The target was a peptidase A2 domain-containing protein from Rhizobium.

Target sequence: MPKTLTLTRPTDTDLIKVPLWIINPATGAAQQFLADLDTGNDHTCIHPRTLQQIGLVPNGRHLPIHGVTASSVAQVATVSLGMHMDNGHQITVNSHEVAVLDSINCDILMGRDFLQWCDVSLRRGGTTTLTFD

Starting nanobody, numbered sequentially along the chain: QVQLVESGGGLVQAGGSLRLSCAASGLTSSISGLGWFRQAPGKEREFVAAIIVFDSTYYADSVKGRFTISRDNSKNTQYLQMNSLKPEDTAVYYCAALRVGGAVRSKDYNYWGQGTQVTVSS

Structure prediction before any mutation:
Amino acid sequence: MPKTLTLTRPTDTDLIKVPLWIINPATGAAQQFLADLDTGNDHTCIHPRTLQQIGLVPNGRHLPIHGVTASSVAQVATVSLGMHMDNGHQITVNSHEVAVLDSINCDILMGRDFLQWCDVSLRRGGTTTLTFD
Amino acid sequence: QVQLVESGGGLVQAGGSLRLSCAASGLTSSISGLGWFRQAPGKEREFVAAIIVFDSTYYADSVKGRFTISRDNSKNTQYLQMNSLKPEDTAVYYCAALRVGGAVRSKDYNYWGQGTQVTVSS
């Protein structure tokens, strides 16, 4: 059966917020955050403050980040990601590399590196679904 | 409010097995994991194993391959299956609940059970 997460937003122009657990794979420290769904980014990005809350530091690698208006080079961190689906199903992505950026206005942005694994249905009237195989 | 109750300890010969259980009640949504620690006489409390949200597991090097942590579908009970037991495994085993912080450090755990004795004779 497909695993589906149904999301609502206050207005059709508001960003889509995804409840997302961020897990430090080395220590097991974990917290839930609200991630912004962002099809305009090629990579999932995390704020340094969010990394601090789970005791993570960048892993020494660097990654080019390409957005609509600009490209930059970001430090990289390795995290595991978890989501609870509708009806209690779970999705995890273990040891995923994310870009570390202090220029984002949220705890974490979900980019196309993540979104490529699911179907995204954006409907007027505030409903969005993510569907995983 | 959070309560952790260990069971399953006892005396076993080297090479034997025991299964510890930890029944948890009063868990809040902020609990990210459950773990086992042990303390032998004259030693500091040490990490043994933990299971966190989404069933990720962590083990001390001294128990890897011999111990398995698991959780049943109730989500409120965890188990530590201890195989190939050695006299060095003799200790009081404590169940603990993690709210925030690393799963392997005792100082990060917020709630603790009373402990159950495991004795491995040679």

All structures and effects on binding were computed, not measured.

## Variant 1: position 103

Changing A to S at position 103, in CDR3, made predicted binding much weaker. The alanine had formed a backbone-to-backbone hydrogen bond with target T27. Serine has the same backbone groups, and the variant could not be placed reliably, so the contacts left the loss unexplained.

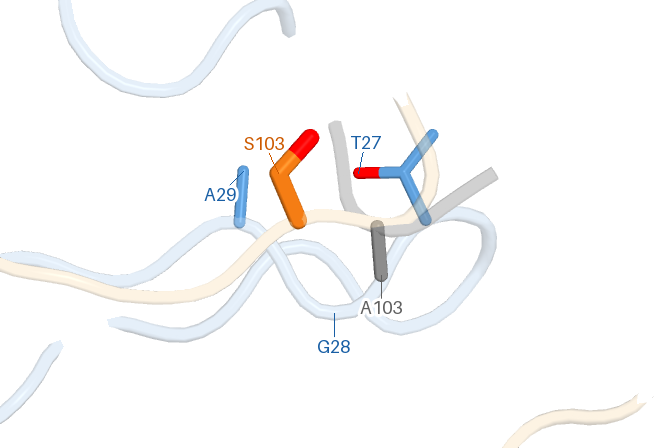
A to S at position 103, with the old side chain gray, the new one orange, and target T27, G28 and A29 blue. These views use one predicted model apiece and draw its polar contacts as dashes; only those that persist from model to model count as bonds in the text.

## Variant 2: position 54

With F to I at position 54, in CDR2, predicted binding was far weaker. The phenylalanine had rested against target W21, I23, G82, M83, H84, Q90 and T92. No dependable complex emerged, suggesting that a smaller, branched hydrophobe could not replace the flat ring.

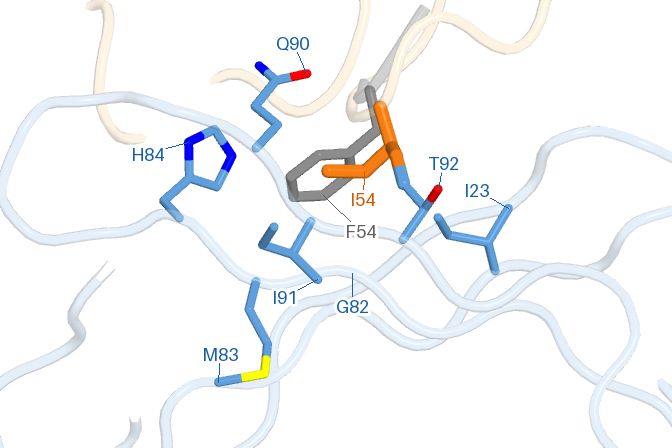
F to I at position 54, beside target I23, H84, Q90 and T92.

## Variant 3: positions 52 and 54

Pairing I to L at position 52 with F to E at position 54 greatly weakened predicted binding. Binder I52 had lain against target G28, while F54 covered its broad patch. The new arrangement was uncertain, and this variant could not separate the two effects.

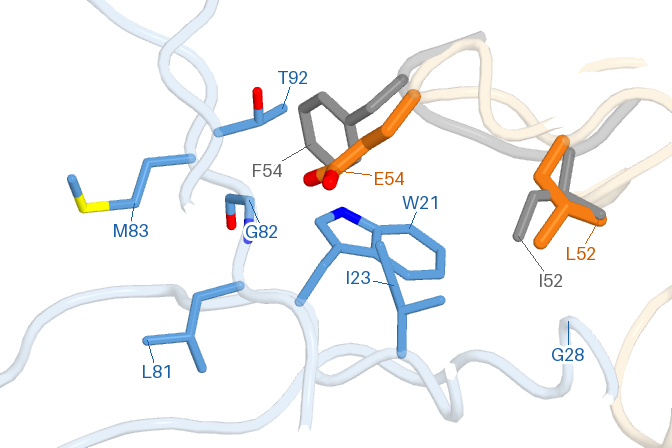
I to L at position 52 and F to E at position 54, overlaid on the incumbent's pose near target W21, G28 and M83.

## Variant 4: position 102

Substituting G to M at position 102 gave much weaker predicted binding. This CDR3 glycine had only grazed target T27 and A29, and methionine yielded no trustworthy placement. The loop may have needed glycine's flexibility or small size.

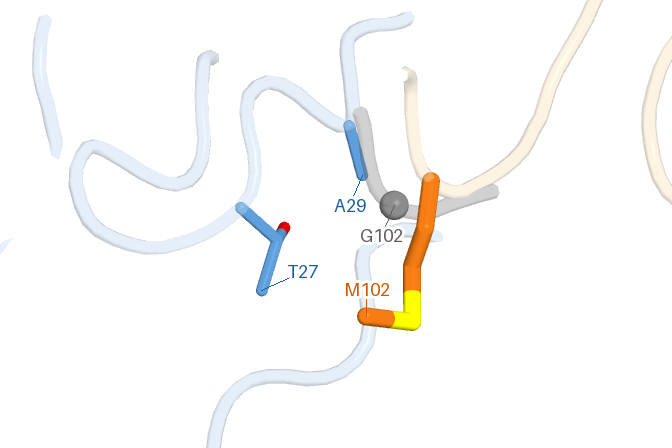
G to M at position 102, near target T27 and A29.

## Variant 5: position 54

On its own, F to E at position 54 left predicted binding far weaker, with no reliable complex. A carboxylate was probably costly to bury where the ring had met target W21, I23 and M83.

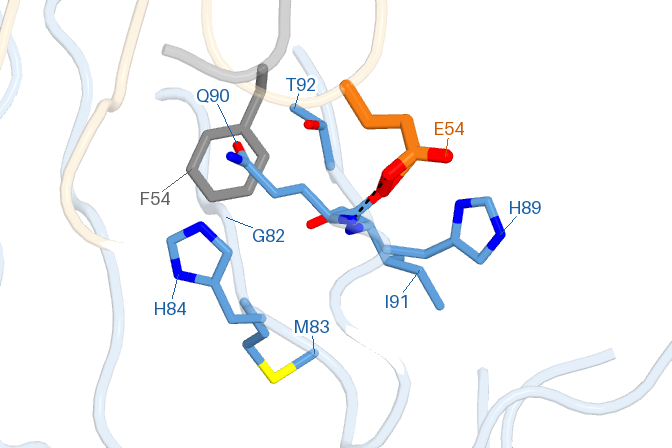
F to E at position 54, with target G82, M83, H84 and Q90.

## Variant 6: position 102

After G to L at position 102, predicted binding was much weaker. Glycine's light touch on target T27 and A29 gave way to an uncertain arrangement. As with methionine, a bulky side chain may have disturbed the loop.

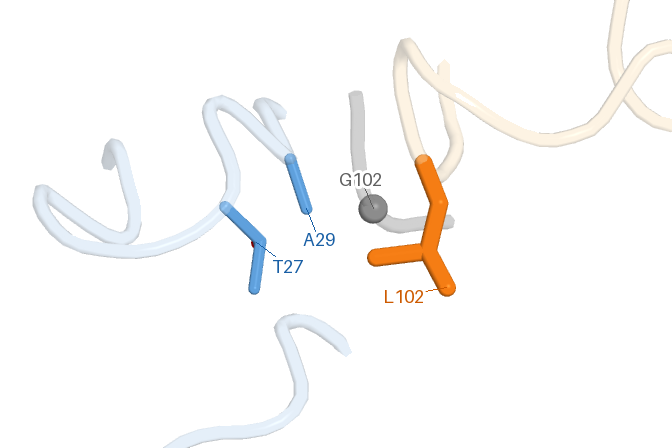
G to L at position 102, near target T27 and A29.

## Variant 7: position 56

Changing S to F at position 56, in CDR2, made predicted binding stronger. Serine had made no consistent contact, whereas phenylalanine reached target I23, S80, T92 and N94. The ring plausibly extended the surface buried by binder F54, which also touched T92. This variant replaced the starting design as the incumbent.

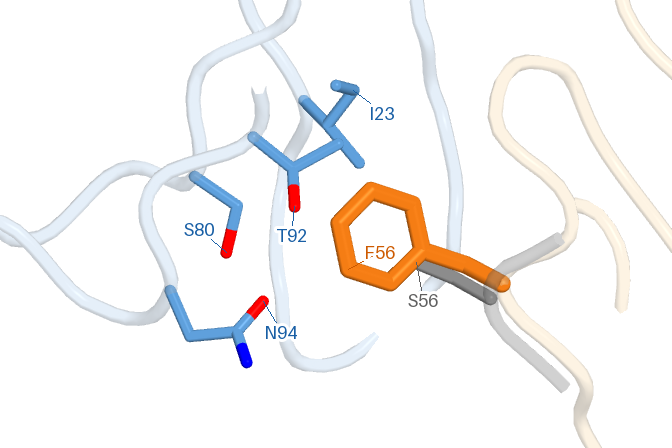
S to F at position 56, with target I23, S80, T92 and N94.

## Variant 8: positions 54 and 58

Together, F to G at position 54 and Y to W at position 58 made predicted binding far weaker than the incumbent's. In CDR2, Y58 had lain along the target's P25 to G28 stretch and hydrogen-bonded to the P25 backbone. No clear pose remained. Losing the F54 ring was a likely cause, although the bulkier tryptophan may have contributed.

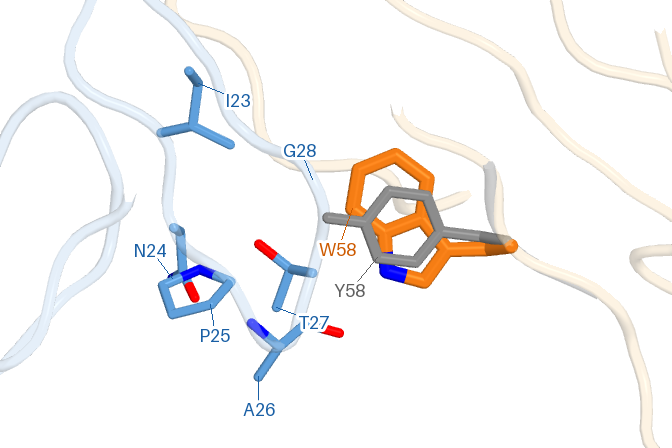
Y to W at position 58, overlaid on the incumbent's pose beside target I23 to G28.

## Variant 9: position 103

With F56 now in the binder, A to S at position 103 weakened predicted binding. Alanine's backbone hydrogen bond to target T27 and its packing against G28 dwindled to glancing contacts. Binder Y58 also lost its hydrogen bond to target P25, suggesting that the disturbance spread from CDR3 to CDR2.

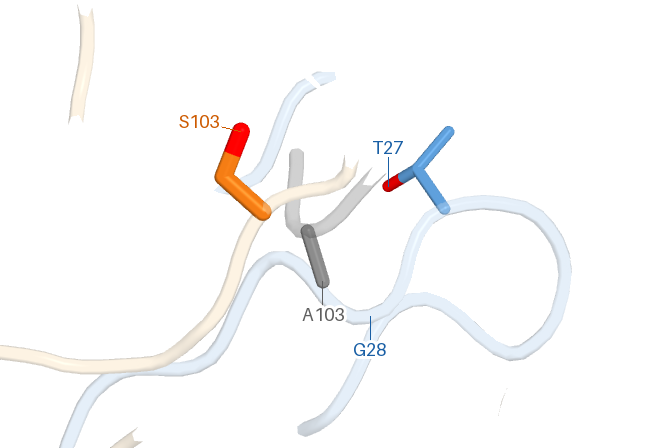
A to S at position 103, beside target T27 and G28.

## Variant 10: position 100

Predicted binding was essentially unchanged by V to S at position 100, in CDR3. Valine had only brushed target Q31, and serine found no lasting partner. Binder A103 also ceased to pack against target G28, apparently at little cost. The substitution was not kept.

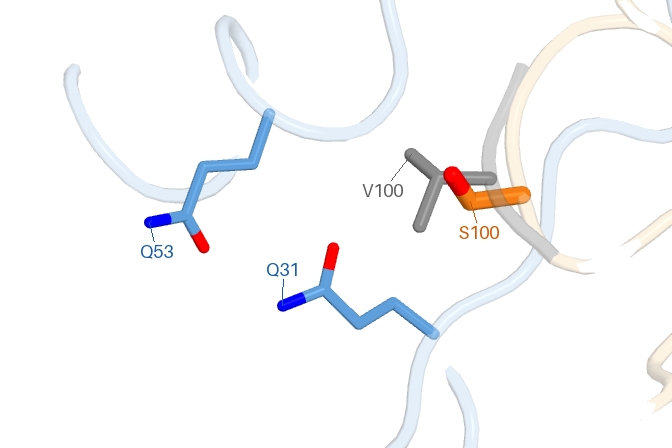
V to S at position 100, with target Q31 and Q53.

## Variant 11: position 54

Substituting F to H at position 54 made predicted binding much weaker. Phenylalanine's contacts with target W21, G82, M83, H84, Q90 and T92 gave way to an unresolved interface. Histidine, though aromatic, was perhaps too small or too polar.

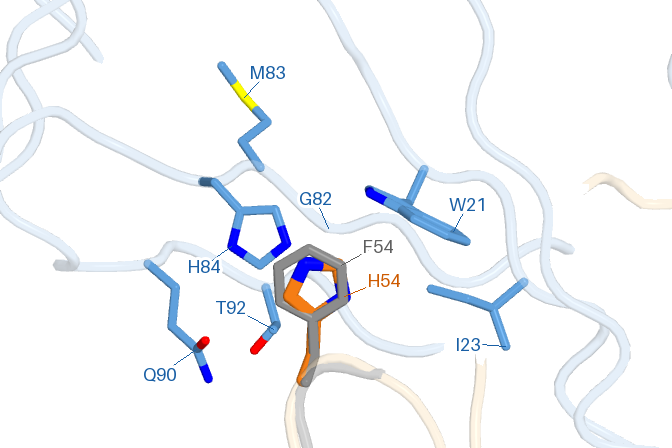
F to H at position 54, overlaid on the incumbent's pose near target W21, M83, H84 and T92.

## Variant 12: positions 54 and 58

Combining F to S at position 54 with Y to T at position 58 sharply weakened predicted binding and left no credible pose. Small polar residues probably could not cover the surfaces that the rings had occupied around target M83 and T27. Their separate costs were unknown.

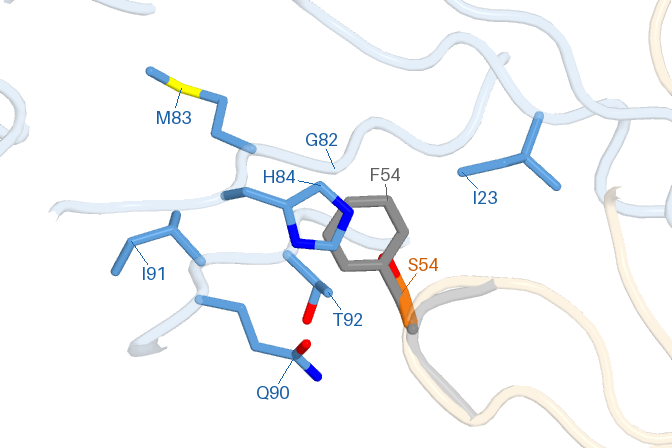
F to S at position 54, overlaid on the incumbent's pose near target M83, H84 and T92.

## Variant 13: position 54

With F to Y at position 54, predicted binding was far weaker, and the binder's placement was doubtful. Tyrosine added only a hydroxyl, so the target patch around G82 and M83 may have lacked room or a hydrogen-bond partner for it.

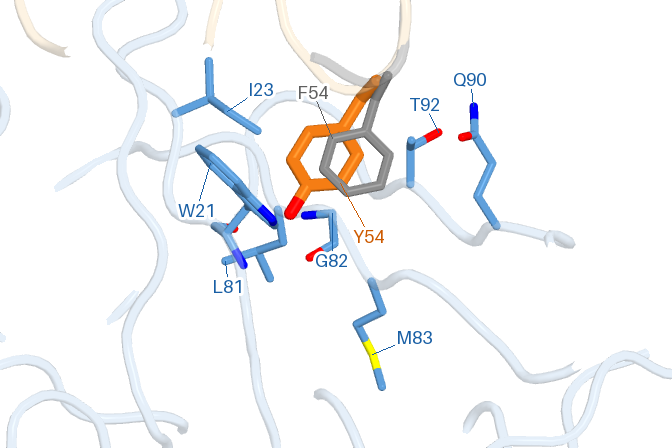
F to Y at position 54, overlaid on the incumbent's pose near target W21, L81, G82 and M83.

## Variant 14: position 54

Changing F to A at position 54 produced much weaker predicted binding. The nanobody adopted a different pose, in which alanine merely skimmed target H84. The ring's broad contacts had apparently helped to orient the whole binder.

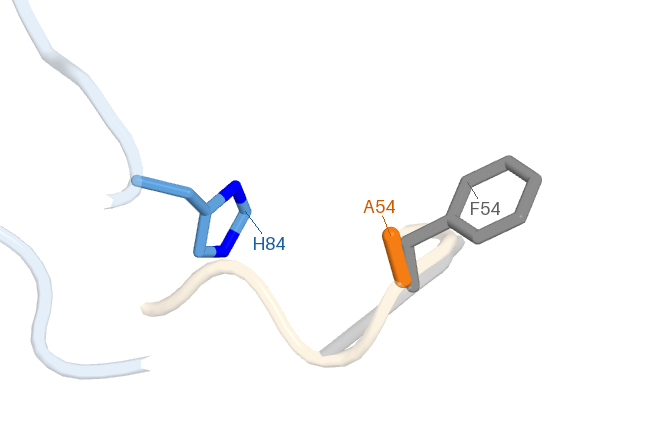
F to A at position 54 near target H84, with the incumbent overlaid on the new pose.

## Variant 15: positions 58 and 103

Pairing Y to F at position 58 with A to S at position 103 made predicted binding much stronger. F58 lacked the hydroxyl for a hydrogen bond to target P25 but still lay against T27 and G28. S103 only brushed target T27 and A29. Binder V104 took over the backbone hydrogen bond to T27 and packed against G28, while binder G101 gained a backbone-to-backbone bond with target A30.

The serine alone had been unfavorable in variant 9, so F58 made the difference in that background, perhaps by letting CDR3 settle differently. Whether F58 needed the serine was not tested. Both substitutions entered the incumbent.

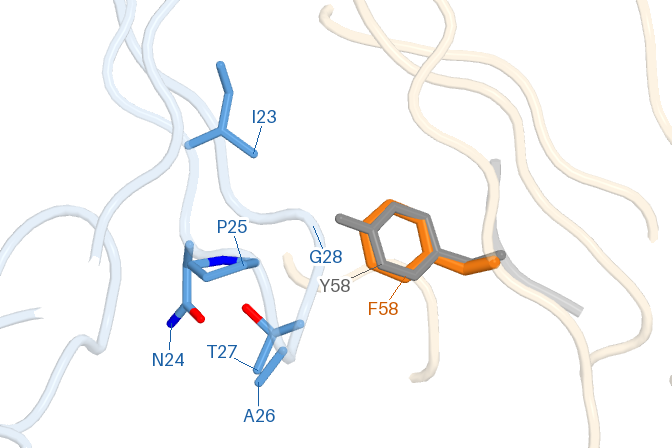
Y to F at position 58, beside target P25, A26, T27 and G28.

## Variant 16: positions 58 and 104

Together, F to T at position 58 and V to N at position 104 left predicted binding far weaker. T58 still met target T27 and G28. N104 touched T27 but lost valine's backbone bond to it and the packing against G28, and the bond from binder G101 to target A30 also disappeared. Loosened CDR3 pairing was a plausible cause, though neither substitution was isolated.

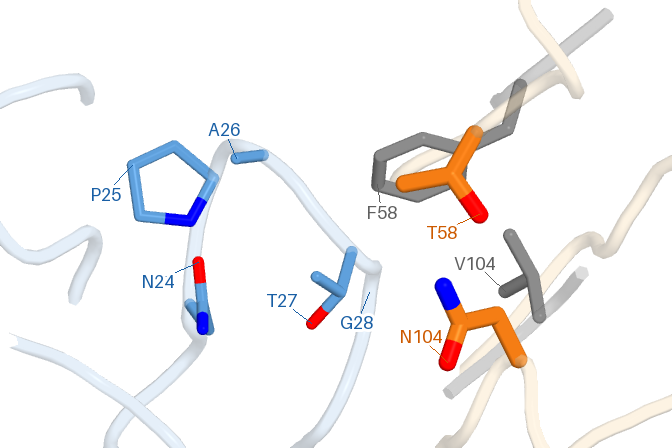
F to T at position 58 and V to N at position 104, with target N24 to G28.

## The resulting design

Variant 15 was the best overall, with far stronger predicted binding than the start. It carried S to F at position 56, Y to F at position 58 and A to S at position 103.

Final sequence: QVQLVESGGGLVQAGGSLRLSCAASGLTSSISGLGWFRQAPGKEREFVAAIIVFDFTFYADSVKGRFTISRDNSKNTQYLQMNSLKPEDTAVYYCAALRVGGSVRSKDYNYWGQGTQVTVSS

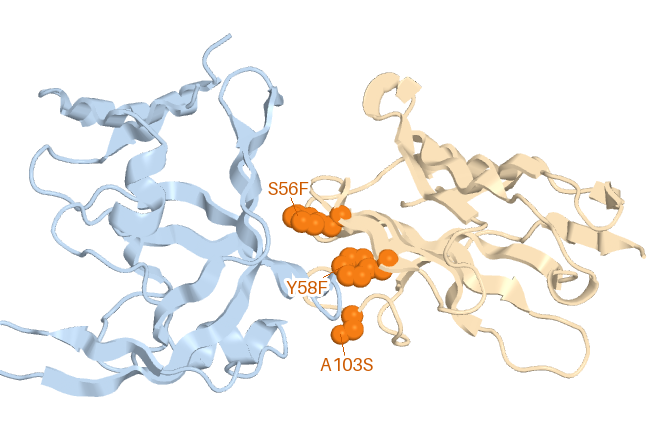
The final complex, with the target pale blue, the binder pale orange and side chains that differ from the start as orange spheres.

The predictions favored three phenylalanines in CDR2: F54 on the target strands around W21, M83 and H84, F56 beside it on I23, S80, T92 and N94, and F58 against T27 and G28. Binder I52 and V53 added nonpolar contacts with target G28 and W21, respectively. In CDR3, the favored arrangement joined the backbones of G101 and V104 to target A30 and T27, while V100 lay against target W21 and Q31.

The predictions disfavored every replacement tried for binder F54, even tyrosine, as well as bulky residues in place of G102 and the combination of T58 with N104. Serine at position 103 was favored only in the company of F58, so the two are best carried together.